# Fitting a nanobody to the helices of an oxidoreductase-like protein

How can a binder grip a surface where nonpolar side chains lie among charged ones? Covering the former is favorable, but burying a charge without a partner is costly. This mostly helical site, on an oxidoreductase-like domain-containing protein from Gammaproteobacteria, presents both.

Target sequence: MKKPDTRTAMARLIGEIRAALPFDAPETRYCGDDCRFCAPKLLAYLESELEEWEQRLADGGRPDFGDLNRLARSARRIHRALQRNGLLPASAADAGQEHDRQTENEP

Starting nanobody: QVQLVETGGGLVQPGGSLRLSCTASGFTYVVFYMTWYRQAPGKQRELVAVIFTSDDSTNYTDSVRGRFTISRDNTKNMVYLQMNSLKPEDTAVYYCNVSGDDSWGQGTQVTVSS

Structure prediction before any mutation:
């Protein structure tokens, strides 16, 4: 029972992704000049993946760690795309690393 | 250009202990979790342990639960694996990884032999 619980790990990962990406922020309604970047489409795709896994977990589904890695990569790519386009909150400089959430007043 | 450097491997007798370290640098993206994998000769790389960056919660594969402990230093992007009660079947090259990134380091060899 208390062996590697991939269901718990997936639920945690989903929570981390929901916390890191701005699914409901108005500023994410931006699509770039080339048709390949569109924040609302990227976020909608990722949110549909999250909702699908949430439903599978509720139905007793059991992911493997490959599933976690694929979801993490998808979220990471979308997060990076938003970051490059200045669509993440408090991103005056992306060099601020999220673990160093020091102030808005830069030295 | 993610760089992963694993250290701390070595030769140890059954029942012994080792401490592995991993330094991860050069990534420009959000990190959700960090992991240790291992690969024995002729086998596929397998998960050993995971630690999530938001609250340091952990998860372990069955064969190491209770013997291995993953931990990290939030300020240095370092992750550790304390390995106790080592068994010959723990013999492998150990690799760390960052949220399923495609980059891998050279790994560190752990050999448990009597």

All structures and changes in binding here come from prediction, not measurement. Residues are numbered sequentially along each chain, without an antibody numbering scheme. Each design edits the template, the best nanobody so far, and replaces it only by ranking higher.

## 1. D101->G

Problem: What follows from D101->G, which removes a CDR3 charge?

Solution: The design ranks about the same. Binder D101 loses its salt bridge to target R76, and binder S99 its backbone hydrogen bond to that arginine, while binder F32 gains contact with target A20. The salt bridge appears dispensable.

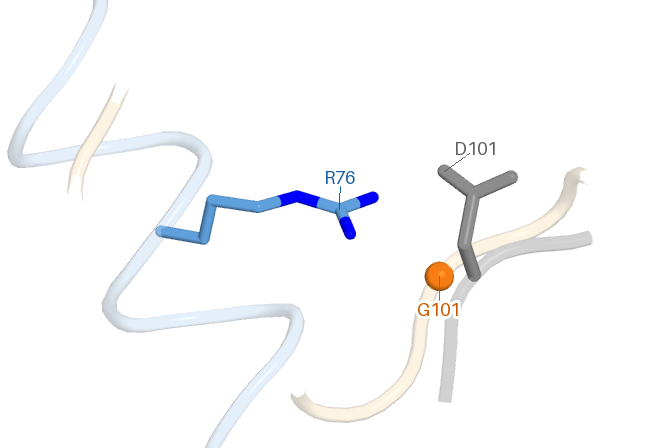
D101->G beside target R76, with the old side chain gray, the new residue orange and the target blue. Dashes in these pictures mark polar contacts in a single prediction; the text goes by what most predictions agree on, which may be fewer bonds.

## 2. Y33->H

Problem: How does Y33->H in CDR1 fare?

Solution: It is predicted to bind far more weakly. The tyrosine rests against target L13, F65 and A72, and hydrogen-bonds to target N69 and the L68 backbone. The variant has no reliable pose; histidine may be too short to span these partners.

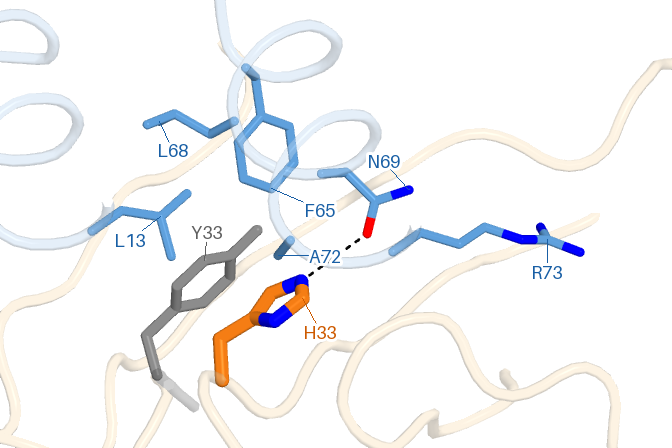
Y33->H among target L13, F65, L68, N69 and A72.

## 3. F32->H

Problem: What does F32->H do one position earlier?

Solution: The design ranks lower, and its placement is uncertain. The phenylalanine lies between target helices, against L13, E16, I17, A72 and A75. A polar ring probably suits this largely nonpolar patch less well.

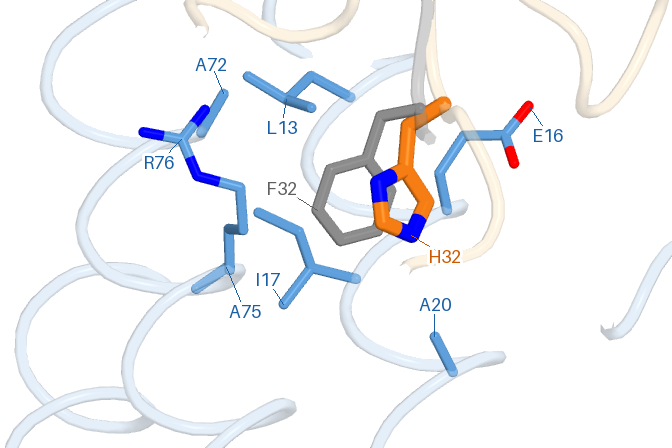
F32->H laid onto the template's pose, near target L13, I17, A72 and A75.

## 4. F52->V

Problem: What is the effect of F52->V in CDR2?

Solution: It underperforms greatly in silico, with no dependable pose. The original ring covers target A9, R12, L13 and E16. Valine is also nonpolar, but presumably covers too little of that helix.

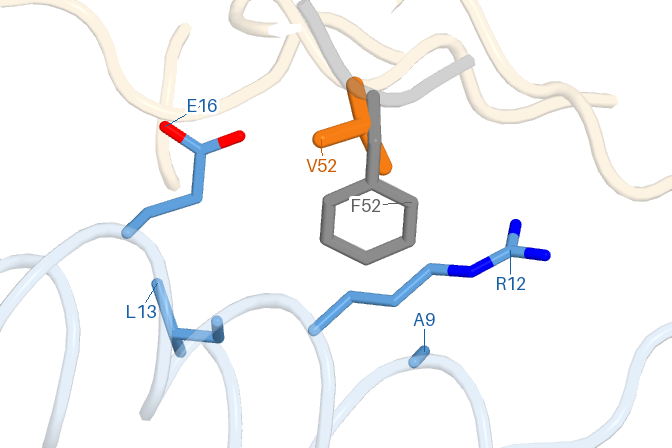
F52->V facing target A9, R12, L13 and E16.

## 5. S57->T

Problem: Does S57->T, adding a methyl group in CDR2, matter?

Solution: Predicted binding is essentially unchanged. Both side chains only graze target R12, so the methyl seems to have little to engage.

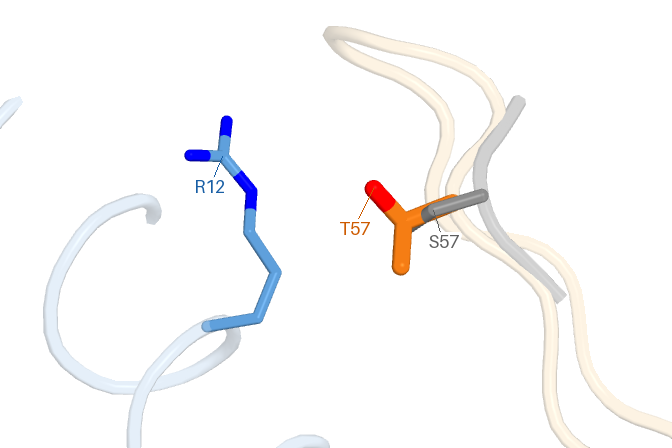
S57->T beside target R12.

## 6. S99->K and G100->N

Problem: How do S99->K and G100->N in CDR3 perform together?

Solution: The design ranks far lower and cannot be placed confidently. In the template, the backbones of S99 and G100 hydrogen-bond to target R76 and R73, respectively. Lysine may repel these arginines, or asparagine may strain the loop.

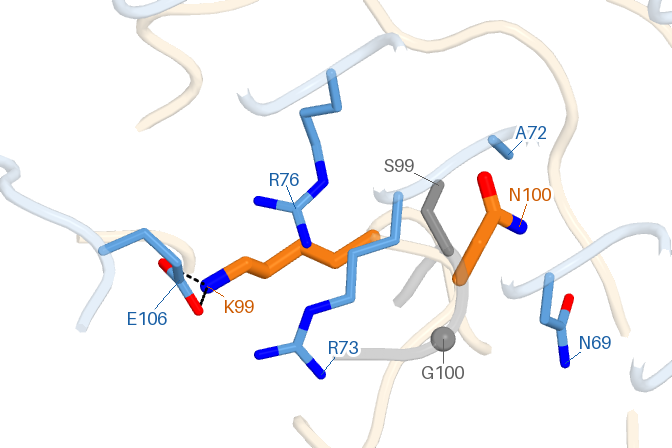
S99->K and G100->N near target N69, A72, R73 and R76.

## 7. F52->I and T53->I

Problem: What happens with F52->I and T53->I in CDR2?

Solution: Predicted binding is much worse, and the pose is unresolved. Binder T53 only brushes target E16, so losing the ring against target A9, R12, L13 and E16 is the likelier cause, consistent with design 4.

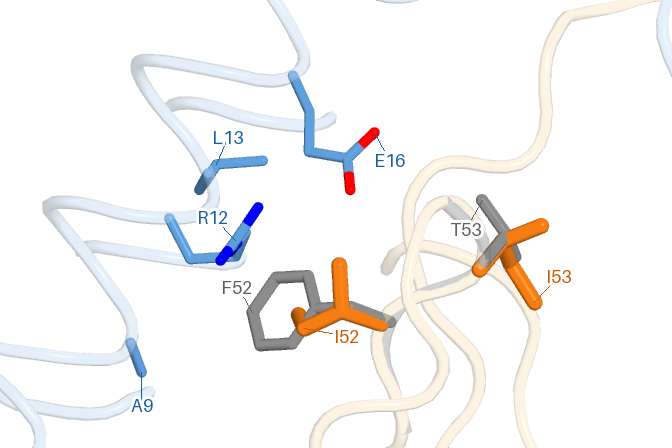
F52->I and T53->I laid onto the template's pose, by target A9, R12, L13 and E16.

## 8. F32->N

Problem: Where does F32->N in CDR1 rank?

Solution: It ranks far lower, without a trustworthy pose. Asparagine probably leaves the patch around target L13, I17 and A75 poorly filled. Histidine, which costs less, at least retains a ring.

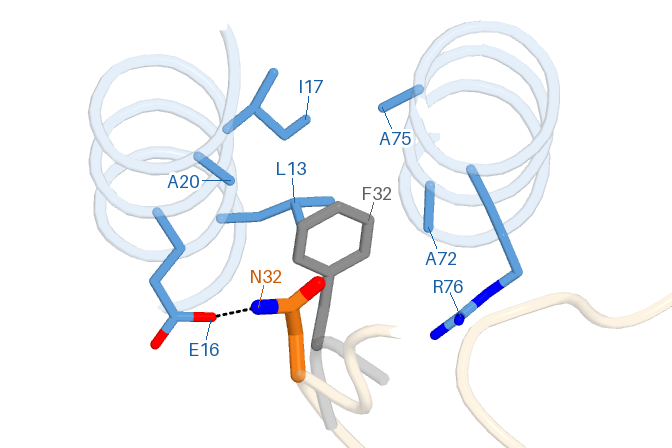
F32->N among target L13, E16, I17, A72 and A75.

## 9. T28->Y

Problem: What comes of T28->Y, early in CDR1?

Solution: The design is predicted to bind better and becomes the template. Threonine skims target R80 and Q83, and tyrosine skims only R80. Elsewhere, binder framework residue D62 gains contact with target M1 and K2, including a hydrogen bond to the K2 backbone. The local contacts do not explain the improvement.

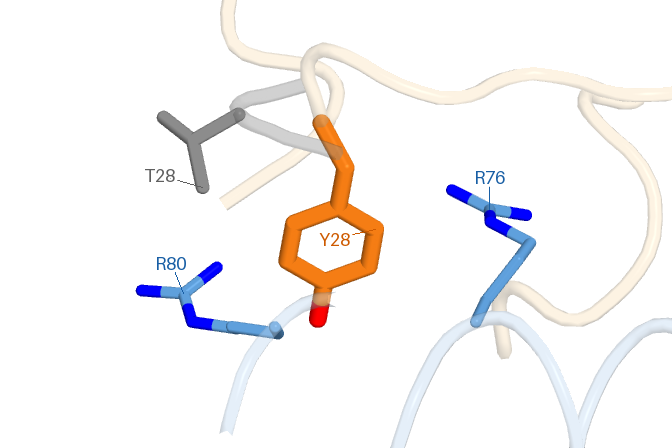
T28->Y near target R76 and R80.

## 10. S99->R

Problem: What does S99->R in CDR3 do alone?

Solution: It is predicted to bind far more weakly, with no credible pose. The serine's backbone hydrogen-bonds to target R76. A long cation probably meets crowding and repulsion there, as lysine may in design 6.

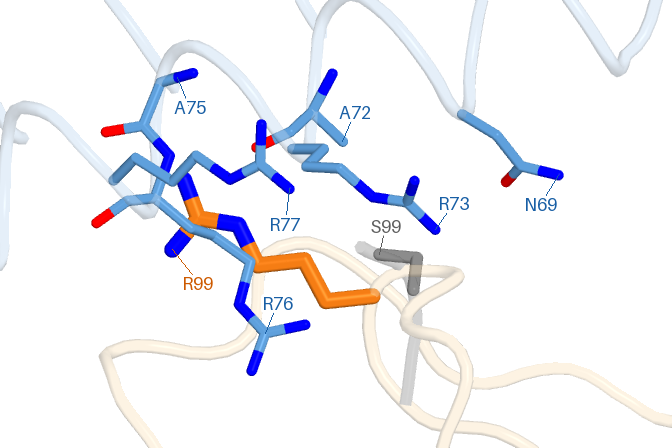
S99->R laid onto the template's pose, near target R73, R76 and R77.

## 11. Y33->K and S99->G

Problem: How does Y33->K in CDR1 combine with S99->G in CDR3?

Solution: The pair underperforms badly in silico, leaving the new contacts unknown. Lysine is unlikely to reproduce tyrosine's packing against target L13 and A72 and its hydrogen bonds to L68 and N69. Glycine may also loosen the backbone that meets target R76.

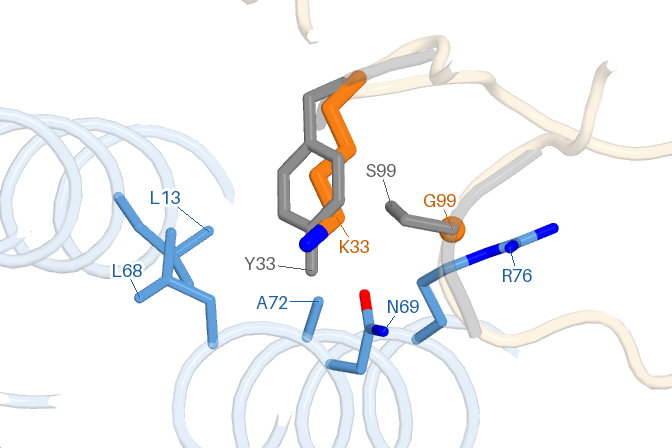
Y33->K and S99->G laid onto the template's pose, near target L13, L68, N69 and R76.

## 12. Y33->W

Problem: What about a larger aromatic in CDR1, through Y33->W?

Solution: The design ranks far lower and has no reliable placement. Tryptophan is bulkier and lacks a hydroxyl to offer target L68 and N69. This position seems to require tyrosine's particular shape and hydrogen bonding.

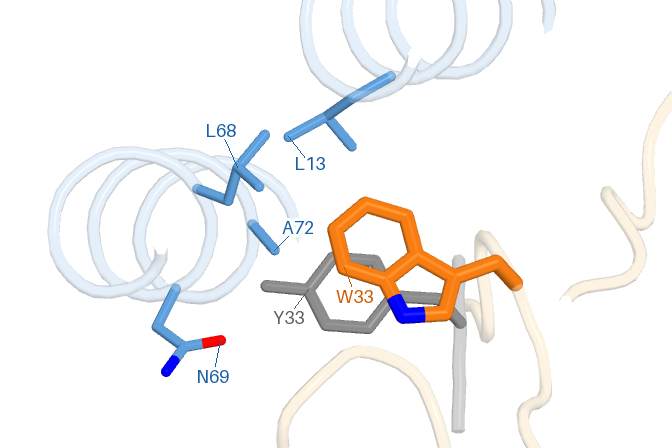
Y33->W among target L13, L68, N69 and A72.

## 13. F52->W

Problem: What about a larger aromatic in CDR2, through F52->W?

Solution: The design is predicted to bind far more tightly and becomes the template. Tryptophan keeps the contacts with target A9, R12, L13 and E16 and also reaches L68. A broad ring plausibly fills space that valine and isoleucine cannot.

Nearby, binder S54 gains a hydrogen bond to target R12 and loses packing against E16, while binder D55 no longer sits close to that glutamate's like charge. Binder D101 regains its salt bridge to target R76, and binder D102 adds one to target R77.

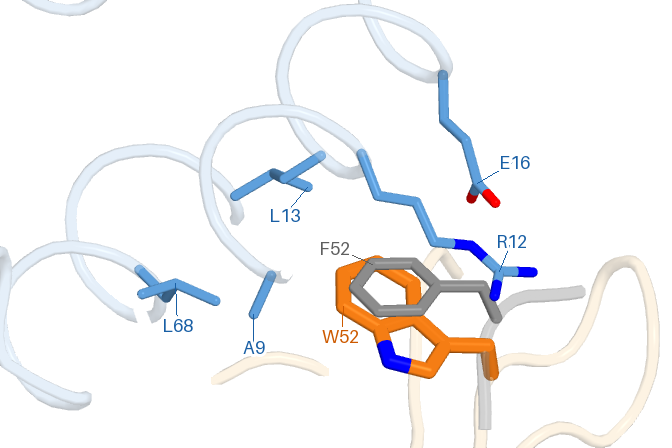
F52->W facing target A9, R12, L13, E16 and L68.

## 14. F27->H and Y29->S

Problem: How do F27->H and Y29->S in CDR1 fare?

Solution: The design outperforms the template in silico and replaces it. F27 has no stable target contact, whereas H27 lies against target R80. Y29 leans on target R76; S29 instead touches target R80 and hydrogen-bonds to H79. The binder's backbone hydrogen bond to target R76 passes from S99 to V30, and binder N59 meets target P4. The smaller serine may let the loop reseat, but neither edit is tested alone.

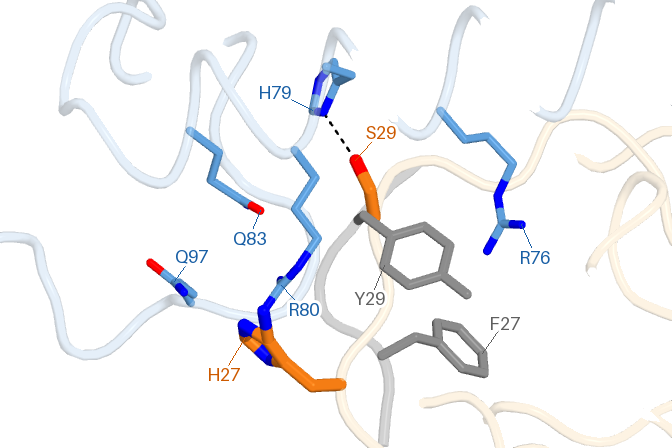
F27->H and Y29->S near target R76, H79, R80 and Q83.

## 15. Y33->T and D101->E

Problem: What results from Y33->T in CDR1 with D101->E in CDR3?

Solution: Predicted binding is far worse. E101 preserves the salt bridge to target R76, but T33 keeps none of tyrosine's steady contacts. Binder T35 and V50 also leave target F65, and binder Y37 loses its hydrogen bond to target N69, although binder R65 gains one to the target K2 backbone. Losing tyrosine is the probable cause.

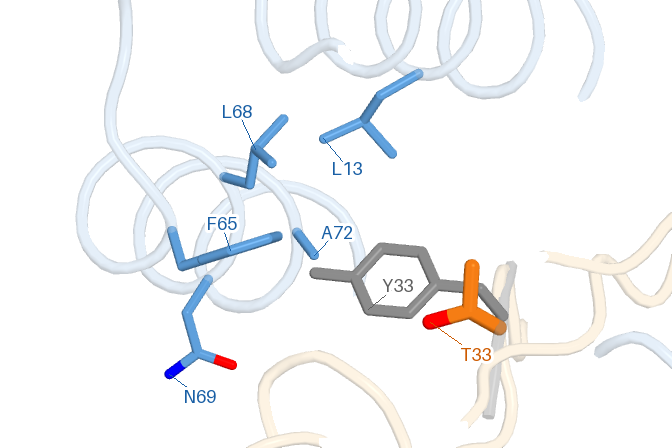
Y33->T among target L13, F65, L68, N69 and A72.

## 16. S29->Y and S99->A

Problem: Where does S29->Y in CDR1, paired with S99->A in CDR3, rank?

Solution: It ranks lower. Y29 trades serine's contacts with target H79 and R80 for packing and hydrogen bonding with Q83. A99 makes a backbone hydrogen bond to target R76, which S99 now only grazes, but binder V30 loses its own. This may undo the arrangement of design 14, though either edit could be responsible.

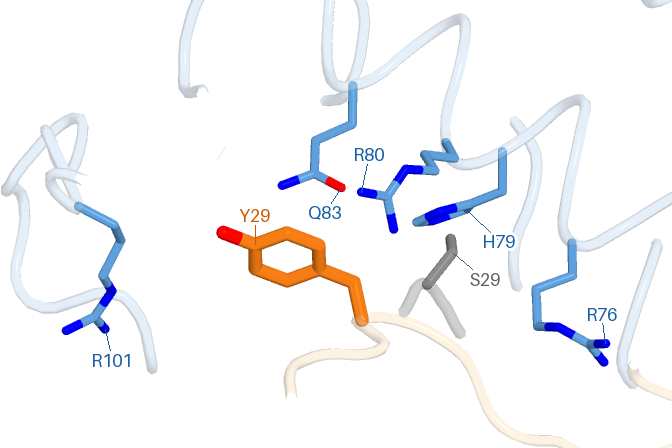
S29->Y near target R76, H79, R80 and Q83.

## 17. F32->D

Problem: What does F32->D, adding a negative charge to CDR1, do?

Solution: It is predicted to bind much more weakly, with no convincing pose. Although the phenylalanine touches target R76, it also contacts L13, E16, I17, A72 and A75. Aspartate would probably bury a charge among nonpolar groups and beside a glutamate.

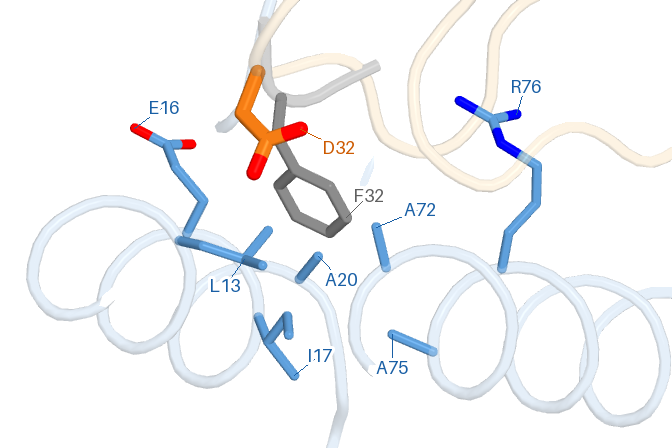
F32->D among target L13, E16, I17, A72, A75 and R76.

## 18. V30->I

Problem: Does V30->I in CDR1 make a difference?

Solution: The design ranks level with the template, which stays. Both residues contact target R76 and H79 and hydrogen-bond to R76 through their backbone, so the extra carbon apparently adds little.

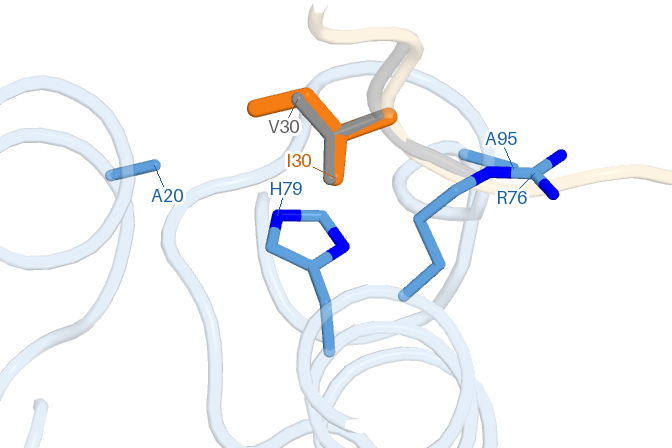
V30->I near target A20, R76, H79 and A95.

## The final design and what the predictions favor

The best design carries F27->H, T28->Y, Y29->S and F52->W. It ranks far higher than the start, with a confidently predicted interface.

Final sequence: QVQLVETGGGLVQPGGSLRLSCTASGHYSVVFYMTWYRQAPGKQRELVAVIWTSDDSTNYTDSVRGRFTISRDNTKNMVYLQMNSLKPEDTAVYYCNVSGDDSWGQGTQVTVSS

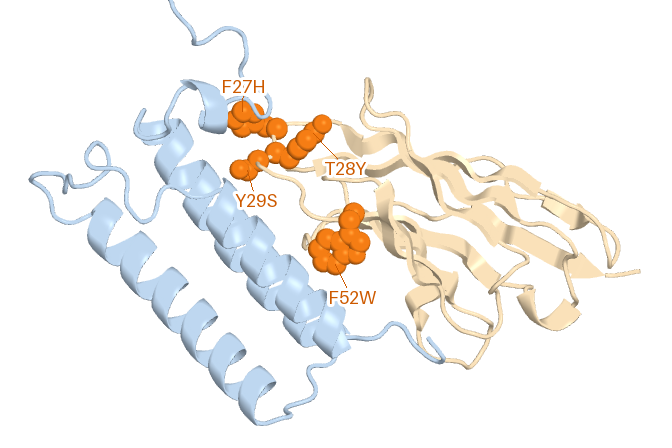
The final complex, with the target pale blue, the binder pale orange and side chains changed from the start as orange spheres.

The predictions favor an interface carried by distinct aromatics at binder positions 32, 33 and 52. Phenylalanine at 32 suits the nonpolar patch between the helices. Tyrosine at 33 combines packing with hydrogen bonds to target L68 and N69. Tryptophan at 52 spreads over target A9, R12, L13 and E16. Beside them, binder T35, L47 and V50 surround target F65.

At the rim, the predictions favor binder H27 and S29 as a pair near target H79 and R80, and Y28 for unclear reasons. Binder D55, D101 and D102 pair with target arginines, although D101 appears dispensable in the starting design. Positions 30 and 57 tolerate conservative edits. The predictions argue against polar or charged residues at 32, replacing tyrosine at 33, smaller aliphatic side chains at 52, and long positive ones at 99.